# Mutations in a nanobody modelled against a barstar family protein

The starting design was a 112-residue nanobody (VHH) directed at a barstar family protein from Deinococcus, possibly a single domain of it. All structures and binding effects described here were computed, not measured. Numbering is sequential along each chain, rather than by an antibody scheme.

Target sequence: MRLDDLVTFTDTPDLMDRPDRVVVTIPKQVTTLAELYDFYGEVLGRERYFGRNSAAFVDCLTNPERHATSWQEIVVWHPSLPHMGKRAVRRYFGDLLFALRRVHEIRGRSPSFPLRIRVVFRAGTRQQLVRWSQSELRWLGIDH

Starting nanobody: EVQLVESGGGLVQAGGSLRLSCVASGITSRSRQLAWYRQPPGNERDWVATILGSKKLYADSVKGRFTVSRDNAKNTLYLQMNSLEPEDTATYYCWDAIFEIWGQGTLVTVSS

Predicted structure:
């Protein structure tokens, strides 16, 4: 499993809206994990129940019965790293990799998994994310 | 060809209210995600609020006081600011999160 199979790093993301596709941009000035998770809760249609914590985030991404949305594809765009500090960014990226690896495994066994979640970062963020997340990448068996 | 134009800034007394407007034209009039930012004097630009379709997200510092809304017929994004404090003094910017386009800003000054 390669990092680039789970997350896209590019300076030219496809941000075009389509009837079955929504793009969500994460502002760099988000200062807490809770604020960041609010963006995911809103786009996944879980505004009423969505906890603002890592466990709720991972559960929401990996459990299709928790998806209360009509979209077939969600694109989460990070034009830069959120300004939350290293520890919070590392926790976010680790939780994200864990969840996306799990989603990838589920889709491999069930191609009809209804929602495609595409997480995209600006290309220049790759090196820093990898440097900060070495232990998570190793523990998850993600090549980079 | 693509413009975001803010208006409605001015001087207001602490505890007061003010409504900002941002008129979107061209490709930004169809964007699903627009946002308000603010830049306090001598400081960096801070995220305030985002509208994503009908969904509304707020920085924790403004929750309960500020409301973002959108009138698609007028291609206008609004920021209703209530219970204003001197710390809310800033230049407020409209931002298209998808195309990364900024408006020119409107100054809000909150006096005690």
């Amino acid at each position: 499993m390669r990092l680039d199979d789970l997350v896209t790093f590019t300076d030219t993301p496809d941000l075009m809206d389509r009837p079955d596709r929504v793009v969500v941009t994460i502002p760099k000035q988000v200062t807490t994990l809770a604020e960041l998770y609010d963006f995911y809760g809103e786009v996944l249609g879980r505004e009423r129940y969505f906890g603002r914590n890592s466990a709720a985030f991972v559960d929401c991404l990996t459990n299709p019965e928790r998806h209360a949305t009509s979209w077939q594809e969600i694109v989460v765009w990070h034009p830069s790293l959120p300004h939350m500090g290293k520890r919070a960014v590392r926790r976010y990226f680790g939780d994200l990799l864990f969840a996306l690896r799990r989603v990838h495994e589920i889709r491999g066994r069930s191609p009809s998994f209804p929602l495609r979640i595409r997480v995209v970062f600006r290309a220049g963020t790759r090196q820093q994310l990898v440097r900060w997340s070495q232990s998570e990448l190793r523990w998850l068996g993600i090549d980079h | 060809e693509v413009q975001l134009v803010e208006s409605g800034g001015g001087l207001v007394q602490a505890g007061g209210s003010l409504r900002l407007s941002c008129v979107a034209s061209g490709i930004t009039s169809r964007s699903r995600q627009l946002a308000w930012y603010r830049q306090p004097p001598g400081n960096e630009r801070d995220w305030v609020a985002t509208i994503l379709g009908s969904k509304k997200l707020y920085a924790d510092s403004v929750k309960g006081r500020f409301t973002v809304s959108r009138d698609n017929a007028k291609n206008t994004l609004y920021l209703q600011m209530n219970s204003l404090e001197p710390e809310d003094t800033a230049t407020y910017y409209c931002w298209d999160a998808i195309f990364e386009i900024w408006g020119q800003g409107t100054l809000v000054t909150v006096s005690s």

The nanobody lay across a target strand and a neighboring helix. Its CDR1 and CDR3 met the strand around V22 and T25 and the loop holding L15 and D17, while CDR2 covered target V24 and helix residues D38, F39, E42 and V43. In the framework, W47 rested on target P27, V30, E35 and F39, and D60 and K63 formed salt bridges with target R52 and D38, respectively. Every mutation below was in the nanobody.

## Variant 1

The mutation L to D at position 52 replaced a CDR2 side chain lying against target V24 and V43. It was computed to be unfavorable. No reliable pose emerged, probably because a carboxylate is costly to bury between valines.

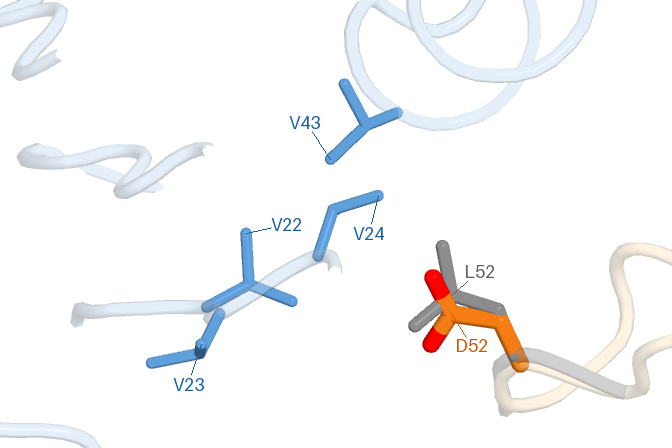
L to D at position 52, overlaid on the earlier pose near target V22, V24 and V43, with the old side chain gray, the new one orange and target residues blue. In every panel, a dashed line is a polar contact in that particular model; the text follows the consensus of the predictions, so the two can differ.

## Variant 2

R to N at position 32 was paired with A to S at position 59. R32 had contacted target D17 and V22; A59 only grazed target E35. The pair was predicted to destabilize the complex. Its placement was uncertain, and neither mutation could be blamed alone.

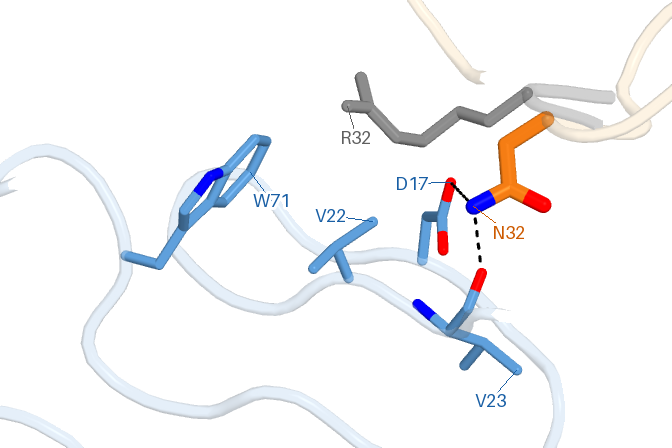
R to N at position 32, near target D17 and V22.

## Variant 3

In CDR3, I to L at position 98 altered a contact with target L15. This variant was predicted to bind better and became the running best. L98 reached target M16 as well, suggesting that its branching suited this nonpolar patch.

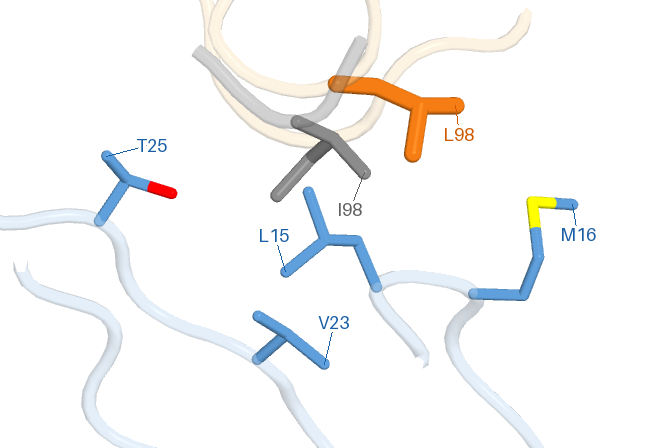
I to L at position 98, near target L15 and M16.

## Variant 4

This variant combined Q to L at position 33, L to R at position 52 and L to M at position 57. Q33 had hydrogen-bonded to the target T25 backbone, L52 touched target V24, and L57 covered target D38, F39 and E42. The set was computed to be strongly unfavorable, with no dependable pose. A lost hydrogen bond and a buried charge may both have contributed.

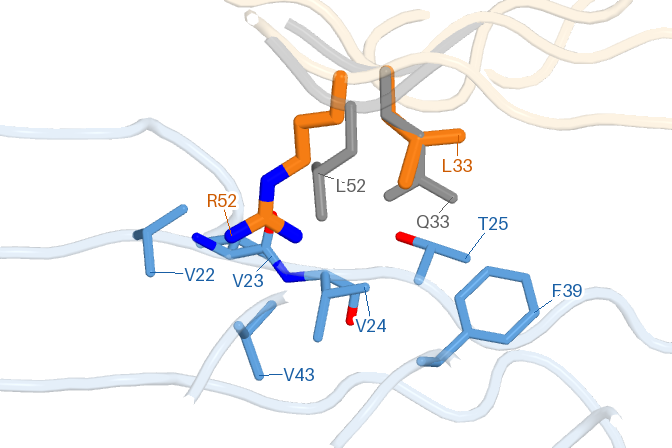
L to R at position 52 and Q to L at position 33, overlaid on the earlier pose near target V24 and T25.

## Variant 5

L to P at position 57 changed the residue covering target D38, F39 and E42. Binding was predicted to be much worse, and the nanobody could not be placed reliably. Proline reaches less far and lacks a backbone NH, so it may have distorted CDR2.

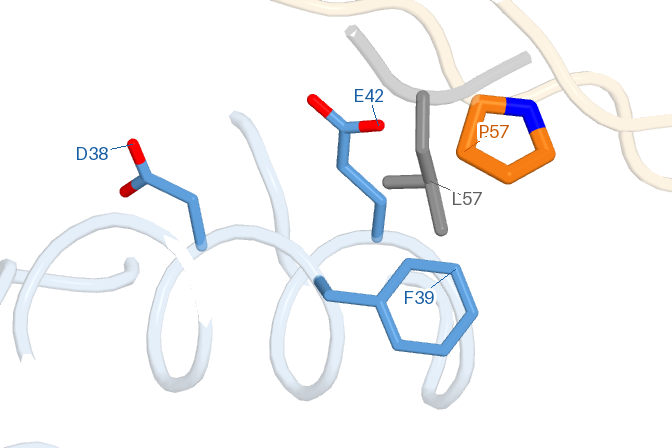
L to P at position 57, near target D38, F39 and E42.

## Variant 6

K to R at positions 55 and 56 accompanied E to W at position 100. K55 had touched target E42 and paired with target E47, while K56 brushed target E42. E100 had a hydrogen bond to target W77 and a salt bridge to target R122. The combination was predicted to destabilize the complex greatly, leaving no trustworthy pose to explain why.

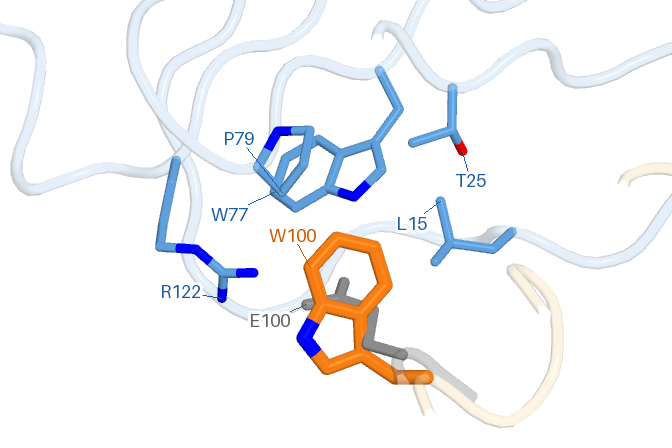
E to W at position 100, overlaid on the earlier pose near target W77 and R122.

## Variant 7

T to V at position 50 swapped a hydroxyl for a methyl beside target F39. The change was computed to be unfavorable. V50 still touched that ring, so the contacts did not explain the result.

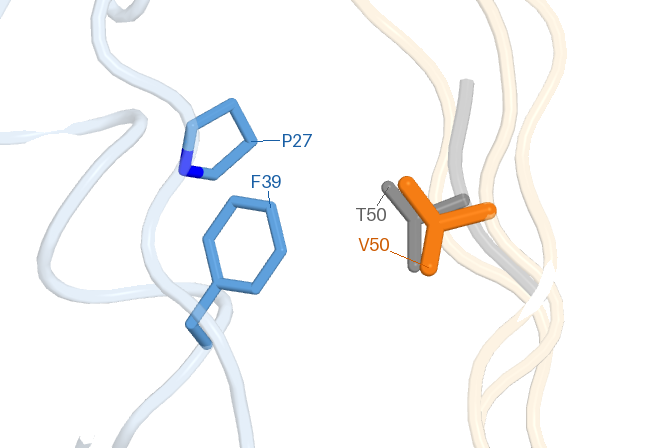
T to V at position 50, near target P27 and F39.

## Variant 8

L to H at position 98 replaced the side chain resting on target L15 and M16. The variant was predicted to bind worse. H98 hydrogen-bonded to the L15 backbone but lost M16, while nanobody W47 lost target V30 and nanobody E100 lost target W77. A polar ring apparently suited this patch less than leucine.

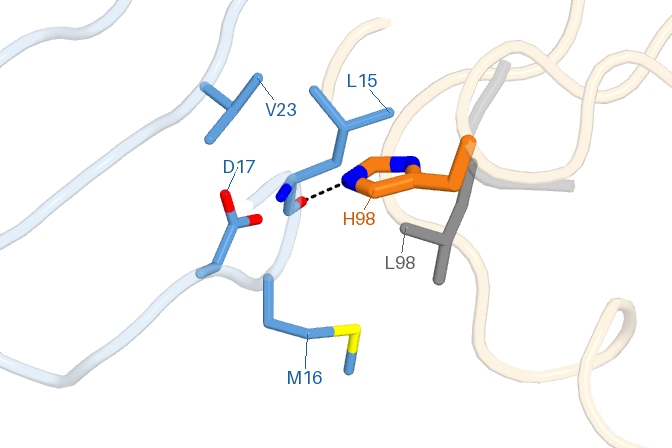
L to H at position 98, near target L15 and M16.

## Variant 9

S to N at position 31, S to D at position 54 and L to I at position 57 came together. Neither serine had a steady contact; L57 lay on target D38, F39 and E42. The set was predicted to stabilize the complex and became the running best.

I57 kept those partners, and D54 found none. N31 touched target D17 and W71 and hydrogen-bonded to the target R18 backbone. Nanobody S29 and the R32 backbone also bonded to target D17, although R32 lost its packing. This CDR1 network was a plausible cause, but no mutation was isolated.

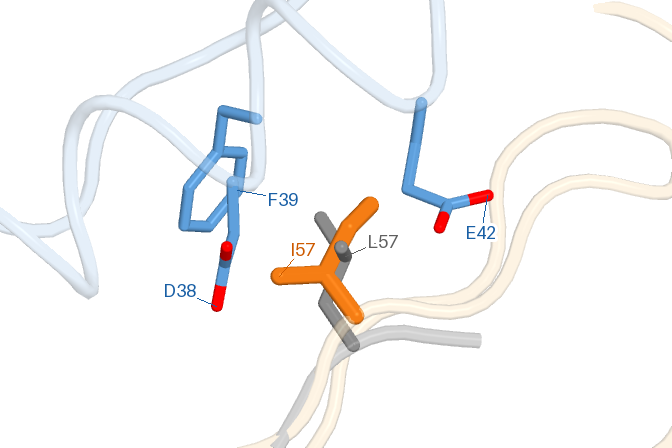
L to I at position 57, near target D38, F39 and E42.

## Variant 10

The mutations were S to R at position 29, K to R at position 55 and A to D at position 97. S29 had hydrogen-bonded to target D17, K55 contacted target E42, and A97 skimmed target T25. Predicted binding was far worse, with no credible pose. Disruption of the S29 bond was one possible cause.

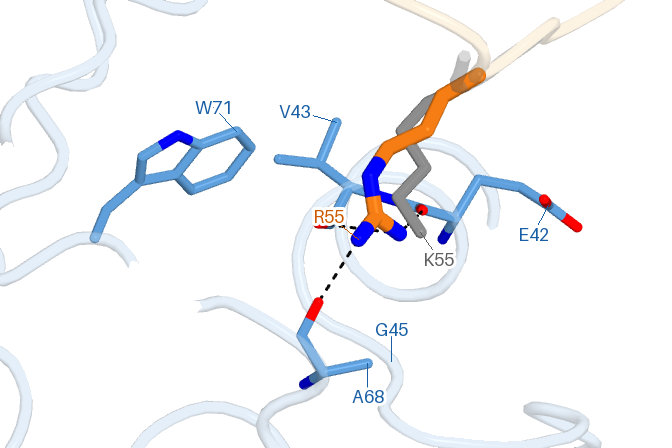
K to R at position 55, near target E42 and W71.

## Variant 11

L to W at position 98 enlarged the residue against target L15 and M16. This was computed to be highly unfavorable. W98 kept both contacts and added target D17, while nanobody W47 lost target E35. The bulky ring may have strained the fit elsewhere.

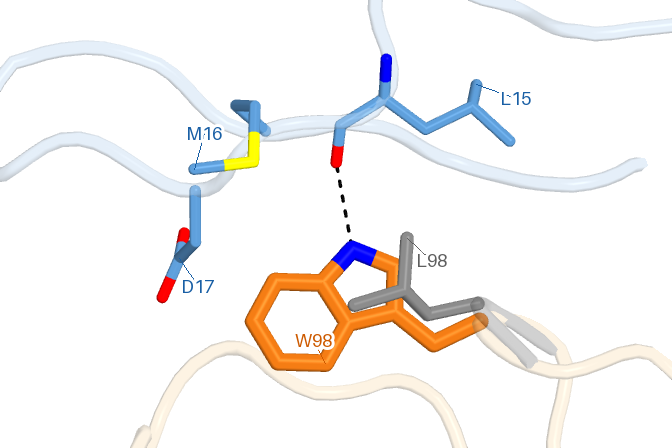
L to W at position 98, near target L15, M16 and D17.

## Variant 12

L to P at position 52 altered the side chain then contacting target V22 and V24. It was predicted to destabilize the complex severely, and no reliable pose remained. Proline probably filled the site poorly or bent CDR2.

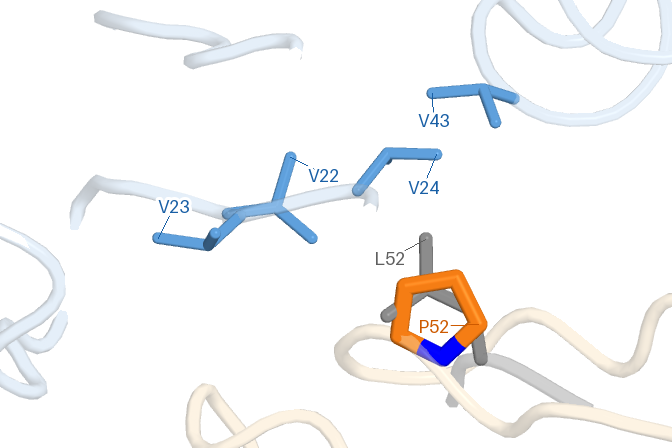
L to P at position 52, near target V22 and V24.

## Variant 13

T to S at position 50, K to R at position 55 and L to D at position 98 changed residues touching target F39, E42 and the L15–M16 pair, respectively. The variant was predicted to bind much worse and had no settled placement. Charge on the nonpolar patch was a likely burden. Arginine at 55 had again accompanied a large loss, but was never tested alone.

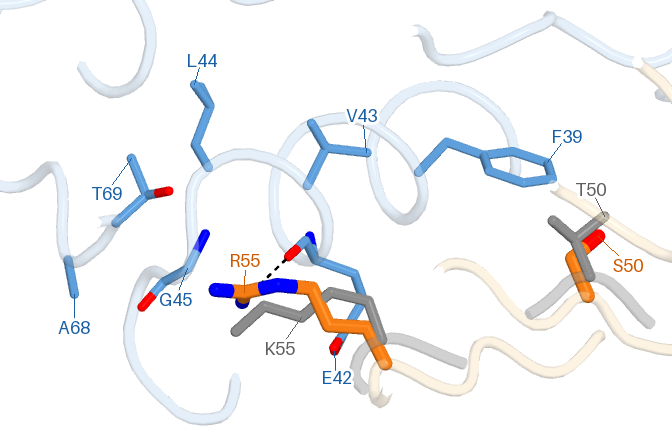
K to R at position 55 and T to S at position 50, near target F39 and E42.

## Variant 14

L to I at position 52 joined F to S at position 99 and E to D at position 100. L52 had rested on target V22 and V24, F99 had no steady partner, and E100 by then only grazed target R122. The combination was computed to be favorable and became the running best.

The pose shifted. I52 met target V24 and F39, S99 stayed free, and D100 brushed target K28. Nanobody K55 gained hydrogen bonds to the target G45 and A68 backbones, while framework contacts with target P27, Q29 and V30 disappeared. The gain may have reflected this reseating as a whole.

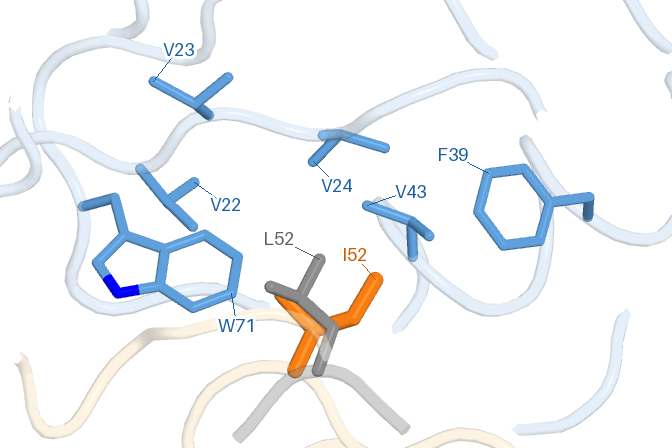
L to I at position 52, near target V22, V24 and F39.

## Variant 15

I to Y at position 52 replaced the contact with target V24 and F39. A large destabilization of the complex was predicted. Y52 touched target V22 and V24 in a shifted pose that restored some framework packing but cost nanobody N31 its contacts with target D17 and R18. The ring was probably too large.

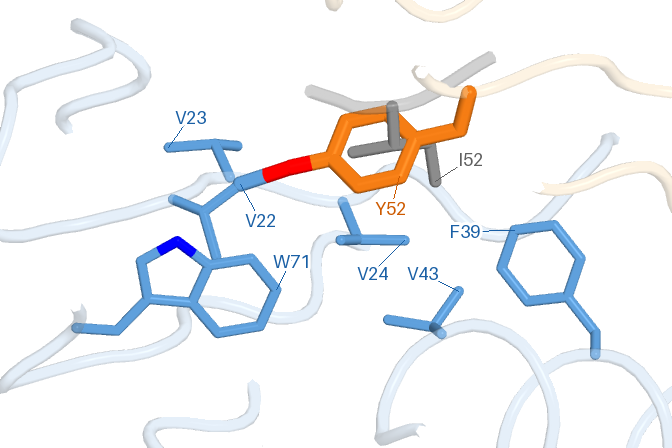
I to Y at position 52, near target V22, V24 and F39.

## Variant 16

R to F at position 30 was combined with L to I at position 98. R30 had no steady contact, and L98 now touched target L15 and V23. The pair was predicted to bind better and was carried forward.

I98 kept both partners. F30 lay on target D17, R18 and P19, its backbone bonding to D17, and nanobody N31 gained hydrogen bonds to D17 and P19. These contacts pointed to CDR1, although the mutations were not separated.

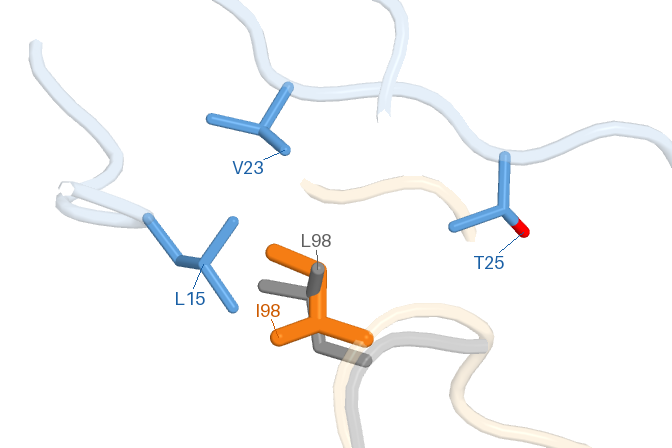
L to I at position 98, near target L15 and V23.

## Variant 17

F to R at position 30 and I to L at positions 52 and 57 restored starting residues. F30 had covered target D17 to P19, I52 target V24 and F39, and I57 target E42. The reversal was computed to be unfavorable. R30 retained only P19, L52 touched target V22, V24 and V43, and L57 kept E42. Reduced loop contact may have contributed.

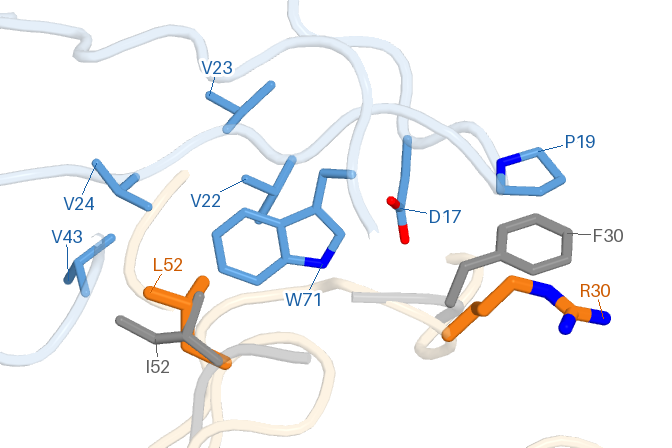
I to L at position 52 and F to R at position 30, near target D17, P19 and V24.

## Variant 18

D to G at position 100 removed a side chain then salt-bridged to target K28. The mutation was predicted to stabilize the complex and was kept. G100 had no steady contact, but the pose shifted: nanobody W47 regained target P27, V30 and F39, while CDR1 gave up some contacts. A more flexible CDR3 may have let the framework settle.

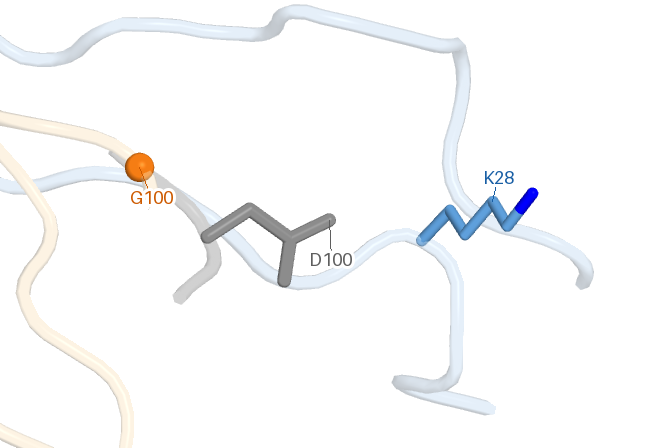
D to G at position 100, near target K28.

## The final design and what the target favors

Variant 18 was the overall best, predicted to bind far better than the start, with a confidently modelled interface. It differed from the start at F30, N31, I52, D54, I57, S99 and G100.

Final nanobody: EVQLVESGGGLVQAGGSLRLSCVASGITSFNRQLAWYRQPPGNERDWVATIIGDKKIYADSVKGRFTVSRDNAKNTLYLQMNSLEPEDTATYYCWDAISGIWGQGTLVTVSS

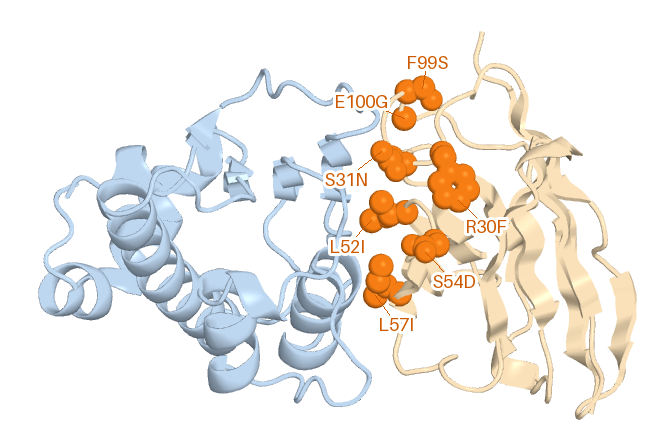
The final complex, with the target pale blue, the nanobody pale orange and side chains differing from the start as orange spheres.

The predictions favored branched aliphatic side chains at nanobody positions 52, over target V24; 57, on the helix around target F39; and 98, beside the target L15–D17 loop. Threonine was preferred to valine at 50. In CDR1, small polar S29 and N31 hydrogen-bonded to the target loop from D17 to P19, and Q33 to the target T25 backbone. Nanobody W47 supplied aromatic packing and D60 and K63 supplied salt bridges, though none was varied. Position 100 needed no salt bridge and did better as glycine than aspartate.

The predictions argued against charge, proline or tyrosine at 52, proline at 57, and histidine or tryptophan at 98. Aspartate at 98 and arginine at 55 were also suspect, although they appeared only alongside other mutations.